# Reshaping a nanobody against a polymerase nucleotidyl transferase domain protein

The target is a polymerase nucleotidyl transferase domain-containing protein from Actinomycetes.

Target sequence: MCVVRDDVVRALLDMGVPPSILEDFPEVPSEVEGLMVYGSQARGDAVSGSDLDVLALVPAARPSTFAGDVNISYYTNGQLATGVGTLFGSHLKRDGKIIWDQHGRLTRAVGAMGDVDTDRLLTRAWHMCELFTSPERDLPRYLLGLLREARYLLRSCLYARAIADGNPCFSVRELAVRLDDPHLADLLASRQSTPAAAGDLKDCLLRLRAILGEFPPSRHGSLEATIVNDWGSPSDLLSMGFMALGSTGNGTDYAEVEKILL

Starting nanobody, numbered sequentially along the chain: QVQLQESGGGLVQAGGSLRLSCAASGSLFNIQAMGWYRQAPGKEREFVAAITSDGVTIYADSVKGRFTISRDNAKNTVYLQMNSLKPEDTAVYYCAVFILGFRPEFYWGQGTQVTVSS

Backbone model:
């Protein structure tokens, strides 16, 4: 039995999702086996302008759907299993609200997510930071993409460090207080009021170095040269390279879709 | 599974042109980039060109100014226009796609032979 749009919309209204967002809610594909809300709407801390982030369980992978402020990401059961030990998987388990779940598969997949493997996260982030070791040649074309990815890595590393220290925290404002770093919240704000600047990237990289230490050497000297030389060898570094090349979104907003999952 | 079908290879005289195409089909999960490698007999695979979903292009130095990569996102098809061909361009050309997901993945085609006679 498949779920229909109107039943999903009613359940979301009952959760407190603003009706203005739900006007754009798309038809639900018939192959969807489960649906959940995650992110700020699921936590109950959404603000004006917040998106509705939806995860859909499907038997075969498909592209994300973007409809107004609604973002639907589609995952197979096998893809969700790779979320075990990640911040993303942990956040789904902690905050996610299942709307509908045919046969209980989504509930079981999310329930299996477990604790964050902070060593793996920090190691993956360190490898990706090779792109930031000598960024100057890339800035004219790629500052926006590099800054977007640096902000994402910094946020993820701060969360992982807090977890590893035994005092988990997923509030950038609270972390700014703990670290005596009054500018951190503005640097990592999900909405940016000013254009991307090279100083913002420098500020992110300074903090990333404080967490991760010395970055790997830049083997190839630029973002494009790294892609040319690593093409054909799948890795987190190459994924980061393509994310930094991309211009999807406005580059100043943090989005939950189509990102490297740490 | 992503399946890739190359076409457009063949024999051409030096200075000539060919256009390769490659269509991707199957279970497509956010193809971030499409592109081409080539491999000549007895040599390592060589990057040729890639294009992202939003149209950013990257070329190997050996082909810049002669080759043009493009893609049709609606058809999940990538094209390689090869002009001013040289005998050194003789190789099997492989289509490749890079898929962003929980883990990065590459998928490769069977290859299409390009032979440039002097």
């Amino acid at each position: 039995m498949c779920v229909v749009r109107d039943d999903v919309v009613r359940a979301l209204l009952d959760m407190g999702v603003p009706p203005s967002i739900l006007e754009d809610f798309p038809e639900v594909p018939s192959e969807v086996e489960g649906l959940m809300v995650y992110g700020s709407q699921a936590r109950g801390d959404a603000v004006s302008g917040s998106d509705l982030d939806v995860l859909a369980l499907v038997p075969a992978a498909r592209p994300s759907t973007f409809a107004g402020d609604v973002n639907i990401s589609y995952y197979t059961n096998g893809q969700l299993a790779t979320g075990v030990g990640t911040l993303f998987g942990s956040h789904l388990k902690r905050d996610g609200k299942i709307i509908w779940d045919q046969h209980g598969r989504l509930t079981r997949a999310v329930g299996a997510m477990g604790d964050v493997d902070t060593d793996r996260l920090l190691t993956r982030a360190w490898h990706m930071c090779e792109l930031f070791t000598s960024p100057e040649r890339d800035l004219p074309r790629y500052l926006l993409g590099l800054l977007r990815e640096a902000r994402y890595l910094l946020r993820s590393c701060l969360y992982a460090r807090a977890i590893a220290d035994g005092n988990p925290c997923f509030s950038v404002r609270e972390l700014a207080v703990r670290l005596d770093d009054p500018h951190l919240a503005d640097l990592l704000a999900s909405r940016q009021s000013t254009p991307a600047a090279a100083g913002d990237l420098k500020d992110c990289l300074l903090r990333l170095r404080a967490i991760l230490g010395e970055f790997p050497p830049s083997r190839h000297g630029s973002l494009e040269a790294t892609i040319v030389n690593d093409w054909g060898s799948p890795s987190d570094l190459l994924s980061m390279g393509f994310m930094a090349l991309g211009s999807t979104g406005n580059g100043t907003d943090y989005a939950e879709v189509e990102k490297i999952l740490l | 599974q992503v399946q890739l079908q190359e076409s457009g290879g063949g024999l051409v005289q030096a200075g000539g042109s060919l256009r390769l195409s490659c269509a991707a089909s199957g279970s497509l999960f956010n193809i971030q980039a499409m592109g081409w490698y080539r491999q000549a007999p007895g040599k390592e695979r060589e990057f040729v060109a890639a294009i992202t979903s939003d149209g950013v292009t990257i070329y190997a130095d050996s082909v810049k100014g002669r080759f043009t990569i493009s893609r049709d996102n609606a058809k999940n098809t990538v094209y390689l226009q090869m002009n001013s061909l040289k005998p050194e361009d003789t190789a099997v050309y492989y289509c490749a796609v890079f898929i962003l997901g929980f883990r990065p993945e590459f998928y490769w085609g069977q290859g299409t032979q390009v032979t440039v006679s002097s």

All structures and effects on binding here are computed, reflecting how a predictive model judges the interface, and none is measured.

## D54→E

D54→E, applied to this binder, yields a variant predicted to bind about as well as the starting design. In CDR2, D54 rests against the target's G246 and hydrogen bonds to the backbone of S247. Glutamate does the same, so this loop seems to accept either length of acidic side chain. The starting sequence remains the working design.

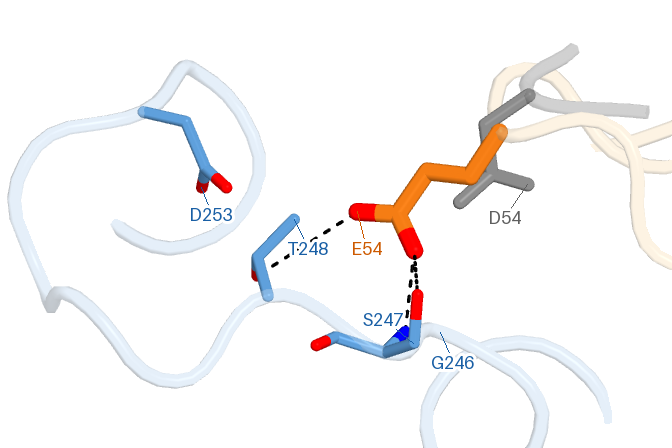
D54→E beside target G246, S247, T248 and D253, with the old side chain gray, the new one orange and target residues blue. These views use one predicted model apiece and draw its polar contacts as dashes; the text counts only contacts that most of the models share.

## P104→F

As far as predicted binding goes, P104→F is highly detrimental. The CDR3 proline lies against the target's P234 and S235. With phenylalanine, the nanobody adopts a different pose, and the new ring meets target W231, F242 and Y254. Proline restricts backbone motion, so losing it may disturb a loop shape that aromatic contacts cannot make up for. P104 stays.

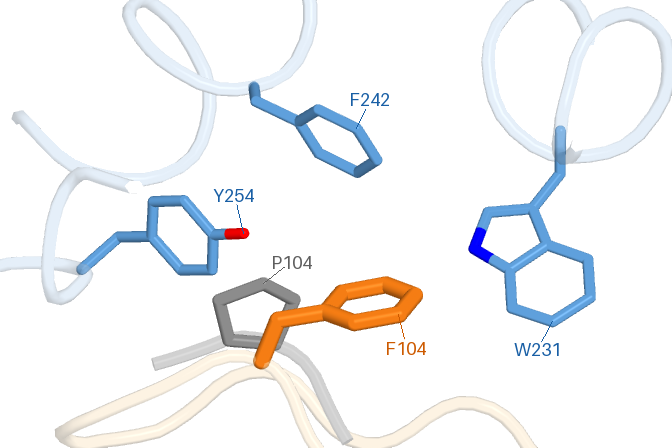
P104→F with target W231, F242 and Y254, the old binder overlaid on the new pose.

## F98→L and R103→E

The prediction is that F98→L and R103→E together strengthen binding. Both sit in CDR3. F98 contacts target L238, S239 and F242, while the smaller leucine keeps only F242. R103 merely grazes target T82, whereas E103 forms a salt bridge with target R120.

Elsewhere, binder N30 and Q32 gain hydrogen bonds to target S64 and the F242 backbone, respectively, and binder R45 takes over from W108 against target G232. Charge pairing is a plausible source of the gain, but neither replacement is tested alone. Both enter the working design.

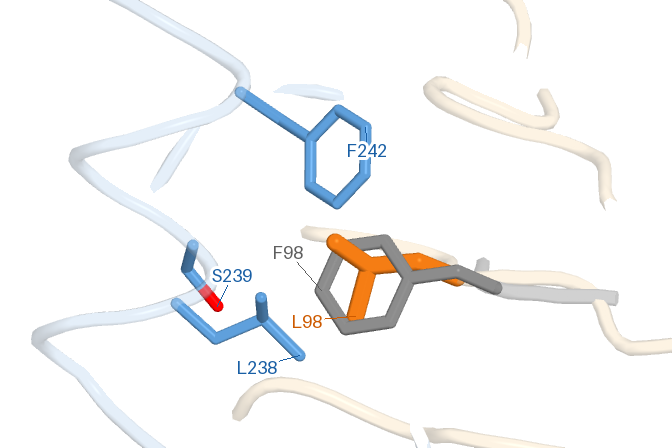
F98→L with target L238, S239 and F242.

## L28→G and F29→D

When you put L28→G and F29→D into the binder, predicted affinity holds roughly steady. Both original CDR1 residues only brush the target's A61–P63 loop, as does G28. D29 settles against target P63 and S64, hydrogen bonding to the side chain and backbone of S64. However, binder N30 loses its own bond to that serine, so the variant may just exchange one partner for another. The working design is unchanged.

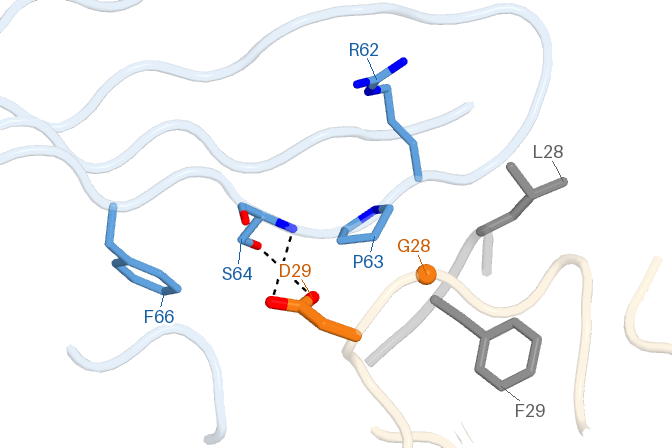
F29→D and L28→G near target R62, P63, S64 and F66, the old binder overlaid on the new pose.

## V56→I

V56→I yields a binder predicted to be about equivalent to the working design. Valine and isoleucine both lean on target L245 from CDR2, and the extra carbon finds no new partner. Hydrogen bonds from binder Q32 to the target's F242 backbone and from binder D54 to target S247 disappear at little apparent cost. V56 is retained.

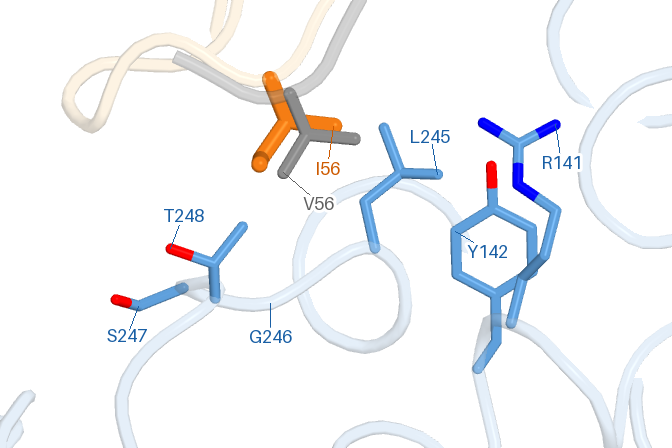
V56→I with target R141, Y142 and L245–T248.

## T52→W and G101→Y

For binding to the target, T52→W with G101→Y is predicted to be detrimental. In CDR2, T52 contacts target L245, and tryptophan extends that reach to E224, I227 and V228. In CDR3, G101 makes a backbone-to-backbone hydrogen bond with target L261, while Y101 only skims target D253 and Y254.

The pose also changes. The added bulk may not fit the earlier arrangement, though either replacement could be responsible. Neither is kept.

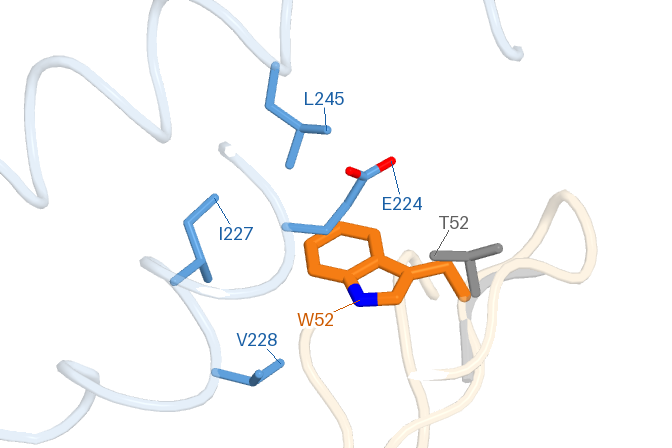
T52→W with target E224, I227, V228 and L245, the old binder overlaid on the new pose.

## P104→D

The expectation is that P104→D greatly weakens binding. In the working design, the proline rests on target S235. Aspartate contacts target P234 and hydrogen bonds to S239, but it also brings a negative charge close to target D236. Binder N30, R45 and A50 lose contacts as well.

Repulsion may add to the damage, yet uncharged phenylalanine also fares badly here, which points to the loss of proline as a shared cause. P104 stays.

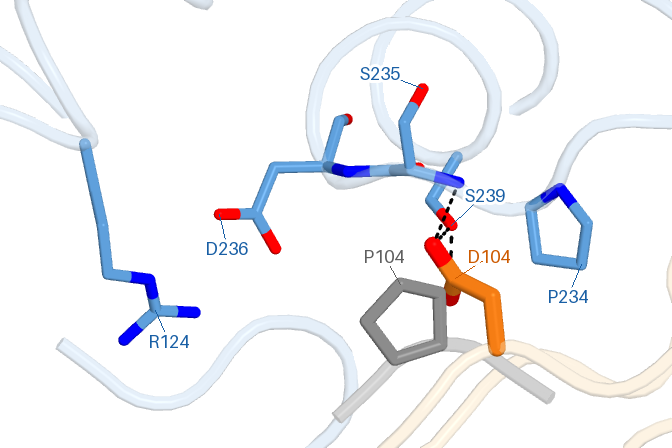
P104→D with target R124, P234, S235, D236 and S239.

## L100→T and P104→Y

With L100→T and P104→Y in the binder, predicted affinity falls. In CDR3, L100 touches target S239, M243, E258 and K259. Threonine keeps K259 and hydrogen bonds to S239, but gives up the rest. Y104 spreads beyond the proline's contact with target S235 to P234, D236 and S239, hydrogen bonding to D236.

Meanwhile, binder F106 loses target L238, and binder N30 and R45 again lose contacts. The result fits a preference for proline at 104, although T100 may contribute. The variant is set aside.

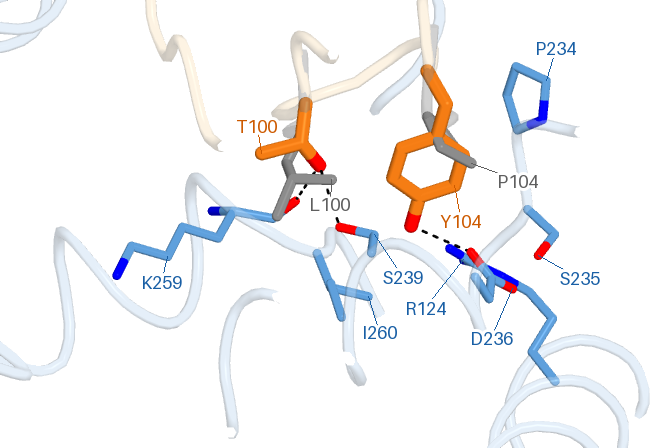
P104→Y and L100→T with target R124, P234–D236, S239, K259 and I260.

## I58→V

Applied to the working design, I58→V yields a binder of similar predicted strength. This CDR2 position contacts target E224, I227 and L245 with either side chain. A branched hydrophobic residue seems to cover the patch with or without the extra carbon. I58 remains.

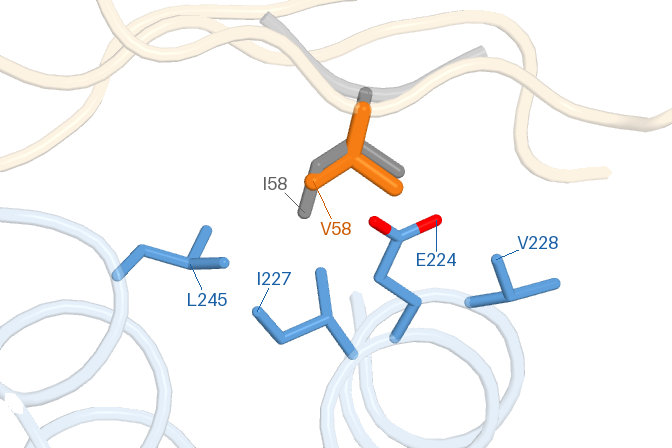
I58→V with target E224, I227, V228 and L245.

## S27→F

In terms of computed binding, S27→F is detrimental. The CDR1 serine lightly touches target A61, and phenylalanine makes only a glancing contact with target P63. The ring gains little burial, while binder N30 and Q32 lose their hydrogen bonds to target S64 and F242, and binder R45 leaves target G232. These indirect losses may explain the decline. S27 is kept.

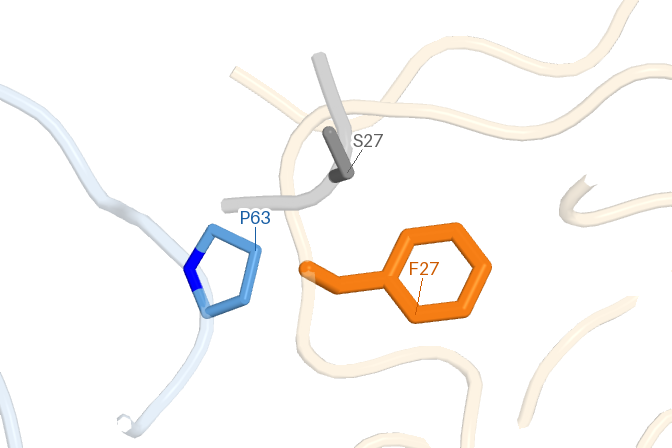
S27→F near target P63, the old binder overlaid on the new pose.

## G35→D and V56→M

The forecast is that G35→D with V56→M sharply weakens binding. Beforehand, G35 at the end of CDR1 just reaches target W231, and V56 in CDR2 lies on target L245. The variant cannot be placed reliably on the target, so its contacts are unknown. A charged side chain crowded beside the tryptophan is a reasonable suspect, but methionine cannot be cleared. Both replacements are dropped.

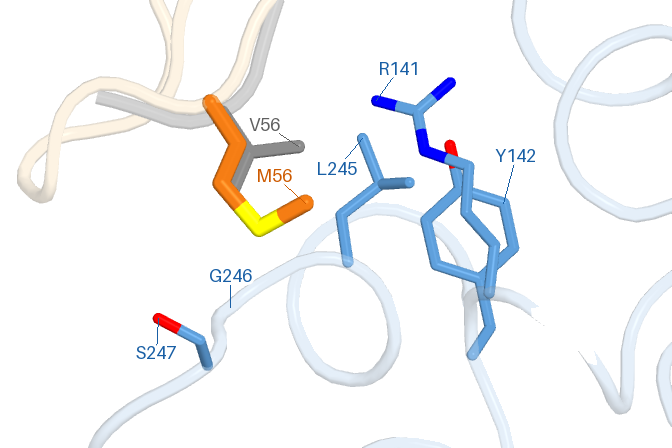
V56→M with target R141, Y142 and L245–S247, the variant overlaid on the earlier design's pose.

## F29→S

When F29→S goes into the binder, predicted affinity rises. The CDR1 phenylalanine hardly engages the target's A61–P63 loop, whereas serine hydrogen bonds to target Q79. Binder Q32 trades its bond to the target's F242 backbone for bonds to the side chain and backbone of S239, while binder L100 loses target S239 and M243.

Polarity alone may not be enough, since D29, paired with G28, bonds to target S64 without a gain. The benefit may come from reaching Q79 and from the rearrangement nearby. S29 joins L98 and E103 in the working design.

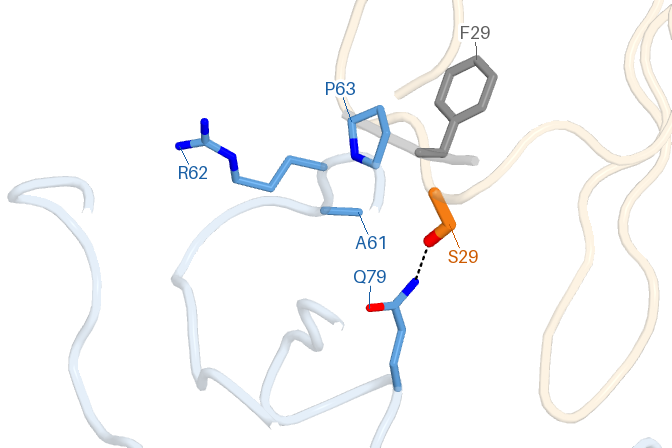
F29→S with target A61, R62, P63 and Q79.

## L28→E and F106→R

L28→E and F106→R, applied together, yield a far looser binder in the prediction. In CDR1, L28 now makes backbone-to-backbone hydrogen bonds with target A61 and R62. In CDR3, F106 covers target W231–P234 and L238. No dependable pose emerges for the variant.

Glutamate could in principle preserve the backbone bonds, while arginine is a poor substitute for a ring on a largely nonpolar patch. That makes R106 the likelier cause, without establishing it. Neither replacement carries forward.

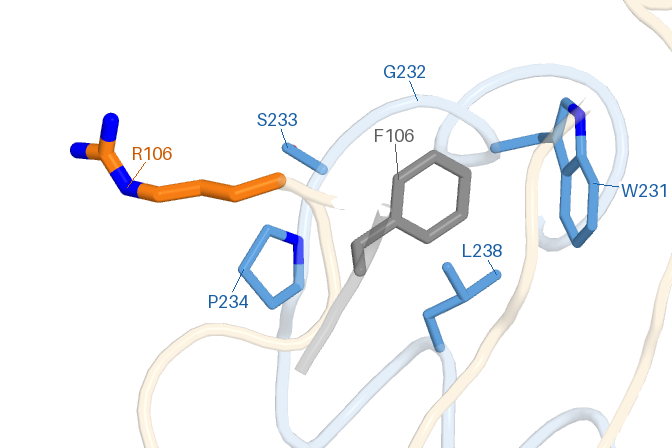
F106→R with target W231–P234 and L238, the variant overlaid on the earlier design's pose.

## N30→I and F102→Y

As for predicted binding, N30→I with F102→Y is strongly detrimental. N30 hydrogen bonds to the side chain and backbone of target S64, while isoleucine makes no lasting contact. Its CDR1 neighbors L28, S29 and Q32 also lose hydrogen bonds.

In CDR3, F102 nestles among target Y75, Q79, T82, G83, T86 and F88, and its backbone bonds to target R124. Tyrosine keeps Y75 and F88, adds a hydrogen bond to Y75 and reaches E258 and L261, but loses the other contacts. Both sites are disturbed, so the blame cannot be divided. The working design stands.

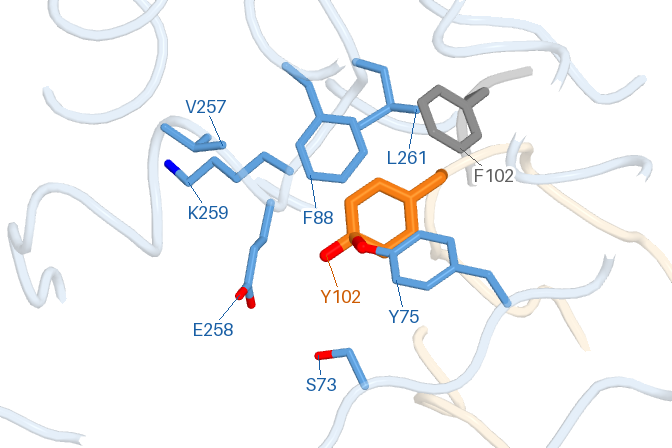
F102→Y with target S73, Y75, F88, V257–K259 and L261.

## F102→V

The model suggests that F102→V weakens binding. Valine preserves the backbone hydrogen bond to target R124, but its side chain touches only T82 and L261, leaving most of the phenylalanine's pocket. In CDR1, binder L28 and N30 also lose bonds to target R62 and S64. Valine is hydrophobic but probably too small to fill this site. F102 stays.

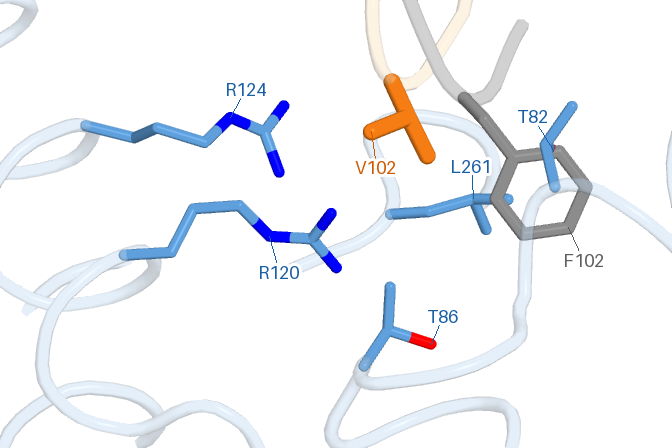
F102→V with target T82, T86, R120, R124 and L261, the old binder overlaid on the new pose.

## The resulting design

The best design carries F29→S, F98→L and R103→E. It is predicted to bind far better than the starting nanobody, and its interface is modelled with confidence.

Final sequence: QVQLQESGGGLVQAGGSLRLSCAASGSLSNIQAMGWYRQAPGKEREFVAAITSDGVTIYADSVKGRFTISRDNAKNTVYLQMNSLKPEDTAVYYCAVLILGFEPEFYWGQGTQVTVSS

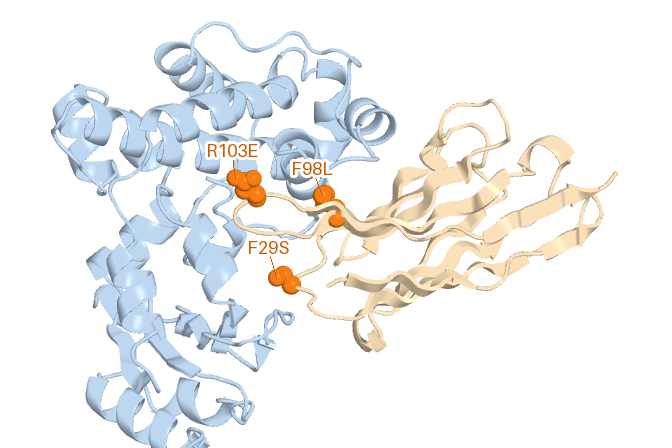
The final complex, with the target pale blue, the binder pale orange and the side chains that differ from the start as orange spheres.

## What this target wants from a binder

The predictions favor hydrophobic coverage of target W231, L238, F242 and L245. Binder Y37, F47, A50, A96 and F106 surround W231, and L98 meets L238 and F242. Branched hydrophobic residues at binder positions 56 and 58 cover L245, with valine and isoleucine performing alike.

In CDR3, the predictions favor phenylalanine at 102 for the pocket around target Y75 and F88, and proline at 104 against target P234 and S235. Glutamate at 103, facing target R120, is favored in combination with leucine at 98.

The other favored contacts are polar: binder S29 with target Q79, N30 with S64, Q32 with S239, and either acidic residue at 54 with S247.

The predictions argue against replacing binder P104, shrinking F102 or putting a large ring at 27. Charges at binder 35 and 106, near target W231, and bulky aromatics at 52 and 101 also look risky, though that evidence comes only from paired replacements.